How does a small protein grip a site where greasy side chains, charged groups and exposed backbone lie side by side? Burying the grease pays, but every polar group that loses its water needs a new partner. That is the problem posed by our target, a polyhydroxyalkanoic acid system protein from Cocleimonas.

The target: MDKKQYEMAFSVPEFTKTLRGQFITEEDNFLCNDVSATQWTINTKDGLLDVSIDIEQAPPRVIAMLSLPVLNVGFSFRETSEEQQAKFLKRFFKYFHKGGG

The starting minibinder, our first lead: SEEERIKEVVRQVLELHEEYPGAIINVNSDFSPEEVERFLRRLREELEKRRDEDSEYVIKKVEVDGGNIELRLAKVPIPQ

In silico complex, binder last:
Amino acid sequence: MDKKQYEMAFSVPEFTKTLRGQFITEEDNFLCNDVSATQWTINTKDGLLDVSIDIEQAPPRVIAMLSLPVLNVGFSFRETSEEQQAKFLKRFFKYFHKGGG
Amino acid sequence: SEEERIKEVVRQVLELHEEYPGAIINVNSDFSPEEVERFLRRLREELEKRRDEDSEYVIKKVEVDGGNIELRLAKVPIPQ
């Protein structure tokens, strides 16, 4: 099991909305399961990807009158090649950075 | 001056967006409704200046509660 950790400037509601947009609404070859309000599993039909995503909201980053949320995001890959992990993360961040579809 | 203050906040918002693409950015200010409107207008003007051949900025979310402004910006491809 390979674990990768990231900090993302998202709130839990916005992360959840964006994740569901990517893996339930717009992507049809993924099986996405809600394990809890803060954890999901995503599998592909071809069996080449198996990932668990967990999130934790941390205190916001504050700079003068500006603040942005801090979300700790963990990816736990099971029986997934390095190539498939990289492909998944590239698609994941591309979608999230444009704010969804 | 108020205009200088608004310009500085717009600059900071854009700087944070470049560092954290797609981020939710909260502006916690004591802006009046008029200052909020001028801030948003200036933000949109600056985003338009940053448009290039391949991409544009869009505002995905604006929620205002008094002087508190919640923003989400994204840089998206322009269809060819």

Every structure and binding outcome here is computed, and none is measured. Mutations are always in the binder, and each step is compared with the current lead.

## Step 1: Q12K+L16W

We begin in the first helix, where Q12 rests against target L66, and L16 against target L66 and L68. With Q12K+L16W, the model finds binding less likely. It cannot place the variant with confidence. Tryptophan may crowd the leucines, but the new charge could also be responsible.

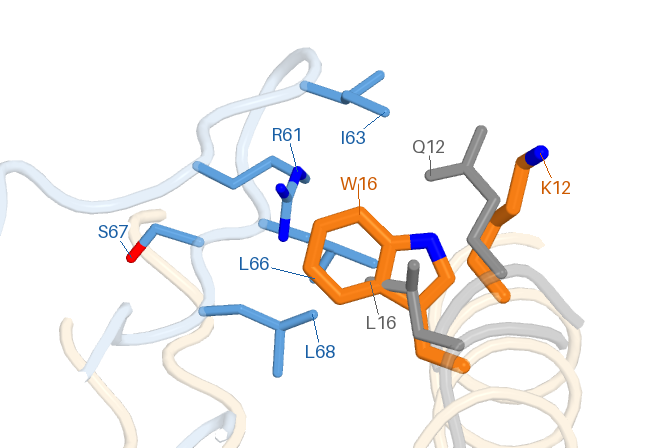
L16W and Q12K near target L66 and L68, with old side chains gray, new ones orange and target residues blue. Each close-up shows one of several predicted models, with close polar atoms joined by dashes; some don't hold up in repeat predictions, and the text doesn't count them.

## Step 2: L16N

L16N changes only the leucine touching target L66 and L68. This variant is less likely to bind, by the model, and has no dependable pose. A polar amide is probably a poor substitute for hydrocarbon here.

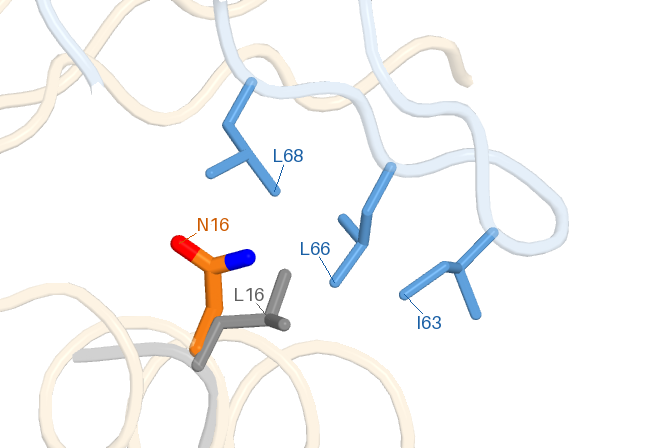
L16N overlaid on the earlier pose, beside target I63, L66 and L68.

## Step 3: I25M+K61V

On the first strand, I25 grazes target S67, while on the second, K61 forms a salt bridge with target E14. I25M+K61V lowers the predicted chance of binding. Placement becomes uncertain. Valine cannot keep the salt bridge, though methionine may share the blame.

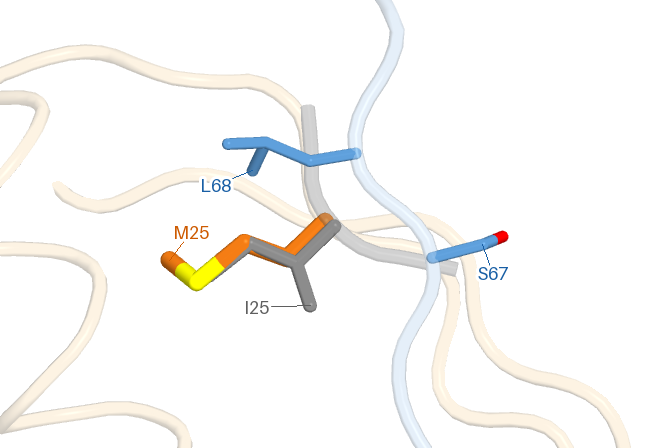
I25M near target S67 and L68.

## Step 4: R5E

R5E reverses the charge of a helix residue with no lasting target contact. The modelled likelihood of binding hardly moves, so the lead stays. The glutamate just brushes target M65, suggesting a position too peripheral to matter much.

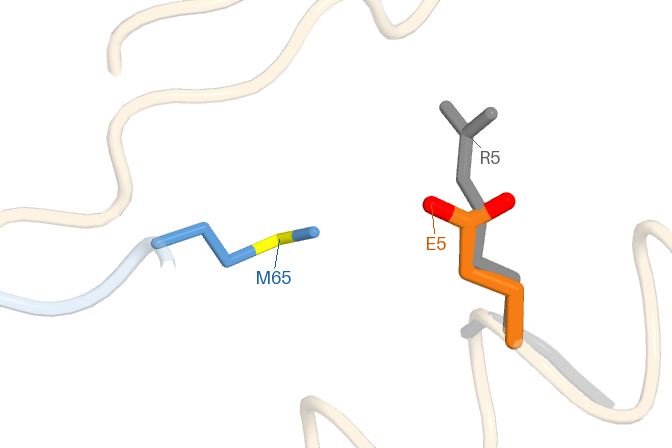
R5E near target M65.

## Step 5: V13E

Further along the helix, V13E replaces a valine lying against target L66. By the model, binding becomes less likely. No reliable arrangement emerges, plausibly because a leucine offers a carboxylate nothing in exchange for lost water.

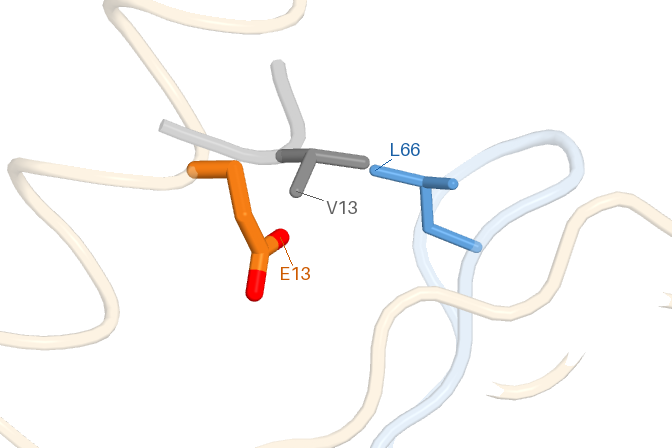
V13E overlaid on the earlier pose, beside target L66.

## Step 6: V9F+A23Y

V9F+A23Y puts rings in place of helix residue V9, which contacts target M65, and strand residue A23, which contacts target A9. The model rates this pair less likely to bind and leaves its position unresolved. Either ring could be too large.

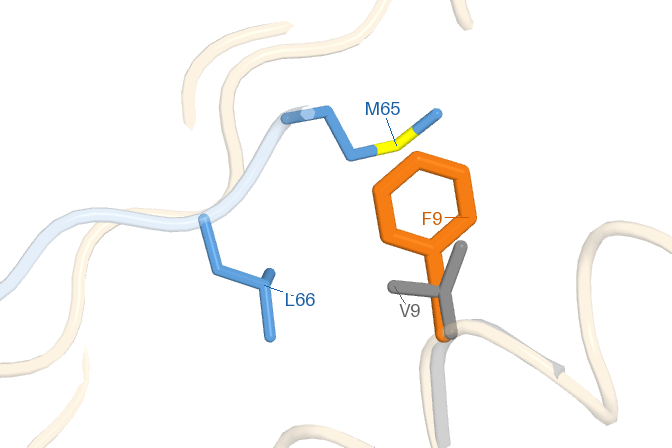
V9F overlaid on the earlier pose, beside target M65 and L66.

## Step 7: V9M+L16F

V9M+L16F enlarges the side chains meeting target M65 and target L66 and L68, respectively. Predicted binding becomes less likely, with no trustworthy pose. Both replacements are hydrophobic, so shape may matter at one or both positions.

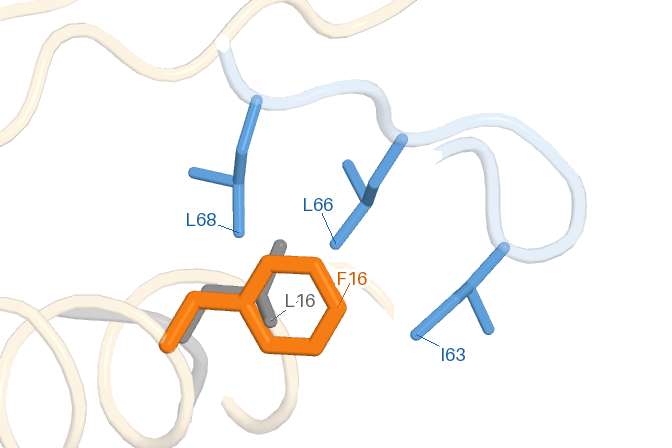
L16F near target I63, L66 and L68.

## Step 8: R72K

On the third strand, R72 touches target F10 and G99 and pairs with target E14. R72K is about as likely to bind, by the model, and is not kept. Lysine preserves the salt bridge and hydrogen-bonds to target G99's backbone, while the F10 contact and binder Y20's hydrogen bond to target R61 disappear. Either positive side chain seems to serve.

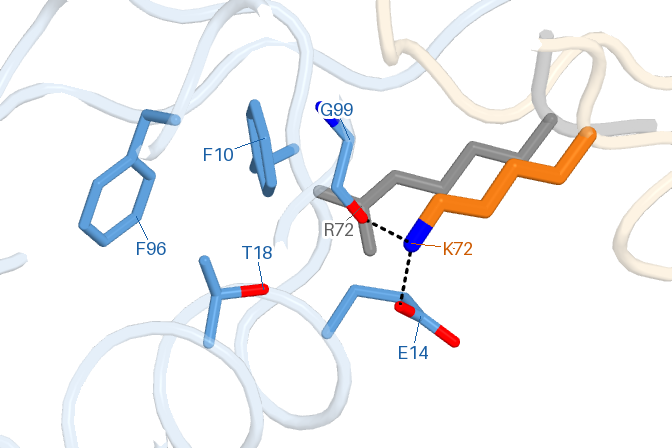
R72K near target F10, E14 and G99.

## Step 9: V9E

V9E alters just the valine against target M65. The model judges binding less likely and cannot settle on a placement. As at position 13, a charge probably suits a nonpolar neighbor poorly.

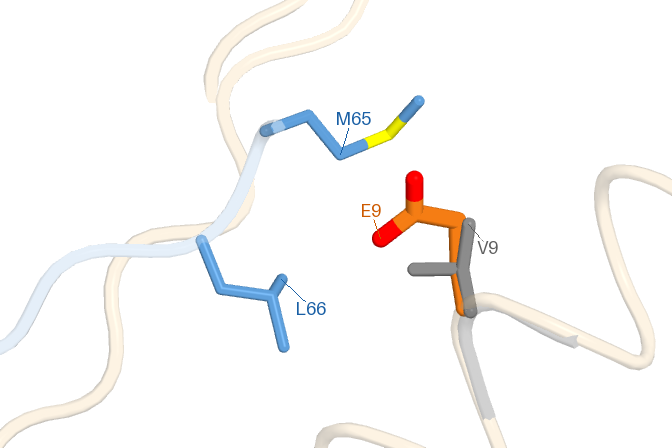
V9E overlaid on the earlier pose, beside target M65 and L66.

## Step 10: Y20K+N28H

Loop residue Y20 touches target A9 and L68 and hydrogen-bonds to target R61. Strand residue N28 hydrogen-bonds to target S67 and to target M65's backbone. Y20K+N28H is more likely to bind, by the model, and becomes the current lead.

H28 keeps those bonds and also leans on target M65, while binder V76 reaches target K98. K20 only skims target E7, A9, R61 and L68. Added packing or a positive charge near target E7 could help, but this step cannot separate them.

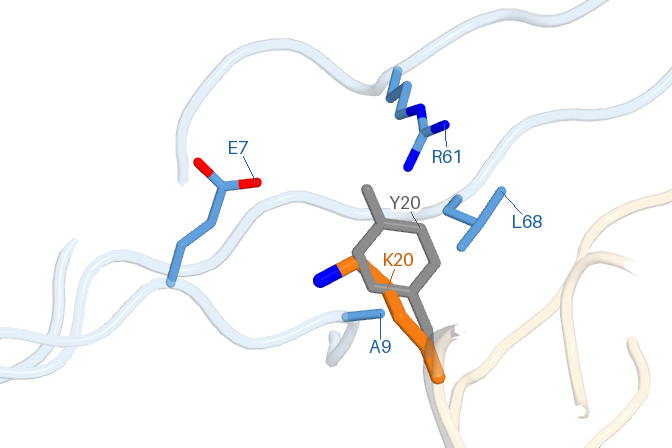
Y20K near target E7, A9, R61 and L68.

## Step 11: G22V+V27M

Both sites of G22V+V27M lie on the first strand, where G22 grazes target F10, F96 and H97, and V27 meets target L66. The predicted chance of binding falls sharply. The pose is too uncertain to read. Branched valine may fit badly at 22, or methionine may overfill 27.

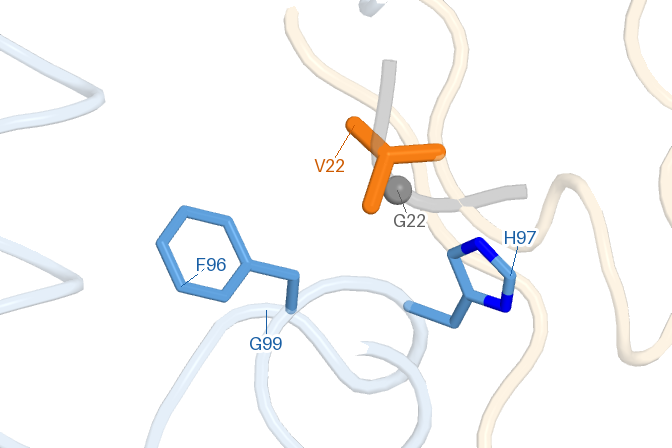
G22V overlaid on the earlier pose, beside target F96, H97 and G99.

## Step 12: L16F+K60R

L16F+K60R changes the leucine against target L66 and L68 and a second-strand lysine against target G99. Binding is far less likely, by the model, which offers no firm placement. Phenylalanine at 16 falls under suspicion again, though it has not been tested alone.

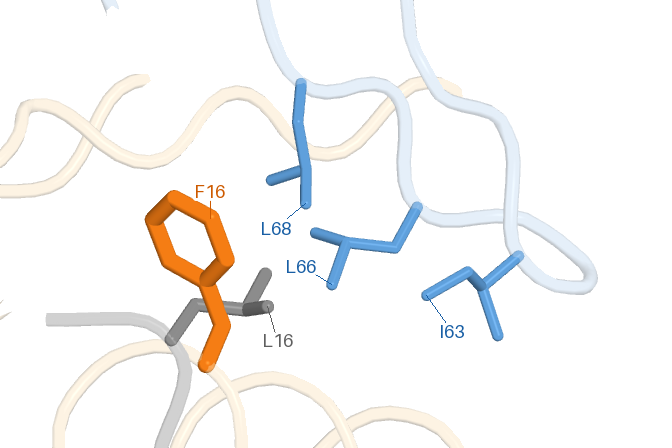
L16F beside target I63, L66 and L68.

## Step 13: G22Y

G22Y gives a ring to the glycine that lightly touches target F10, F96 and H97. The model finds this variant far more likely to bind, and it becomes the current lead.

Y22 nestles against target F10, E14, H97 and G99 and hydrogen-bonds to E14. Binder K20 gains contact with target A9, and binder I24 with target F10, while binder K60, R72 and V76 give up some packing. Tyrosine probably fills space that glycine leaves empty, with its polar tip matched to the glutamate.

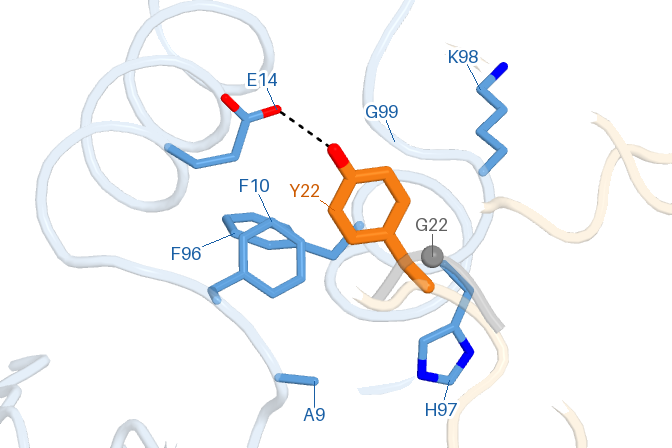
G22Y among target F10, E14, H97 and G99.

## Step 14: N26H+F31W

N26 pairs backbone to backbone with target S67, while loop residue F31 has no persistent target contact. N26H+F31W makes binding much less likely in the model. The binder shifts, neither new residue holds a contact, and binder A74 leaves target K98. Strand pairing is disrupted, but the contacts do not reveal why.

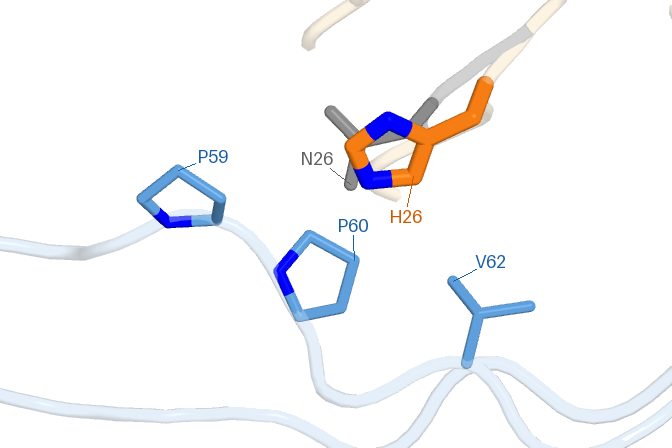
N26H near target P59, P60 and V62, with the old binder overlaid on the new pose.

## Step 15: K20Y

K20Y restores the original loop residue. In the current lead, K20 touches target A9 and engages target E7 through a salt bridge and a backbone hydrogen bond. By the model, the reversion is far less likely to bind.

Y20 contacts target L68 instead. Binder K61 gains a salt bridge with target E14, but binder E19 loses one with target R61, and binder P21 and Y22 part from target H97 and F10, respectively. Lysine appears to anchor this loop, at least alongside Y22.

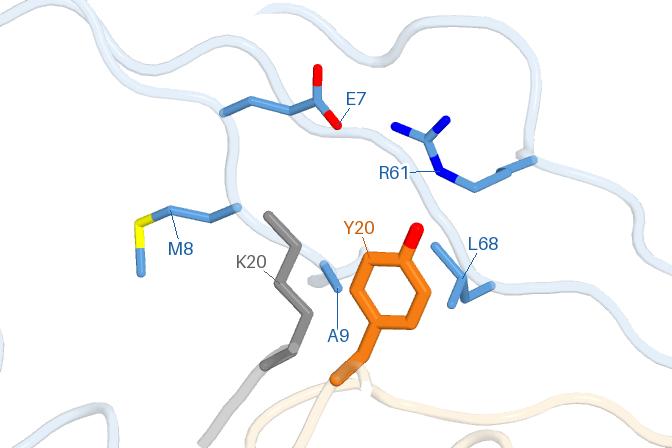
K20Y near target E7, A9, R61 and L68.

## Step 16: N26H+R72E

N26H+R72E alters the residue paired with target S67 and the arginine bridging to target E14. The modelled likelihood of binding drops steeply. H26 keeps the backbone bond, but E72 puts negative charge beside target E14. Binder Y22 loses its hold on that glutamate, and binder K20 its salt bridge to target E7. Repulsion is a plausible cause, though histidine may contribute.

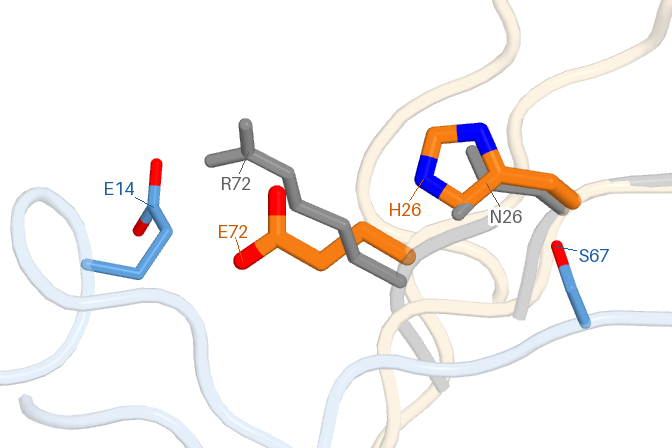
N26H and R72E near target S67 and E14.

## What this target wants

The best design carries Y20K+G22Y+N28H. It has a confidently predicted interface and, by the model, is far more likely to bind than the start.

Its sequence: SEEERIKEVVRQVLELHEEKPYAIINVHSDFSPEEVERFLRRLREELEKRRDEDSEYVIKKVEVDGGNIELRLAKVPIPQ

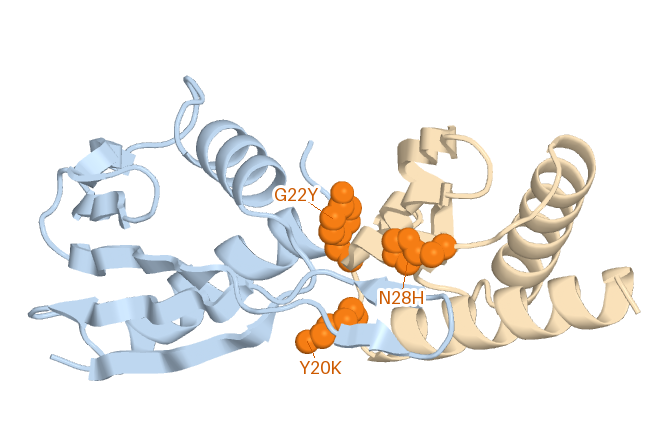
The final complex, with the target pale blue, the binder pale orange and side chains that differ from the start as orange spheres.

The predictions favor a binder strand whose residues 24, 26 and 28 pair with the target backbone at A9, S67 and M65. Beside it, they favor modest aliphatic side chains, binder V9, V13, L16 and V27, covering target M65, L66 and L68.

They also favor tyrosine at binder position 22, against target F10, E14 and H97, with lysine at 20 for target E7 and arginine or lysine at 72 for target E14. Binder E19 adds a salt bridge to target R61, and the separate value of binder H28 is untested.

The model argues against acids at binder positions 9 and 13, asparagine at 16, and tyrosine at 20 once Y22 is present. Extra bulk over the hydrophobic patch, histidine at 26 and an acid at 72 also look risky, although that evidence comes only from paired mutations.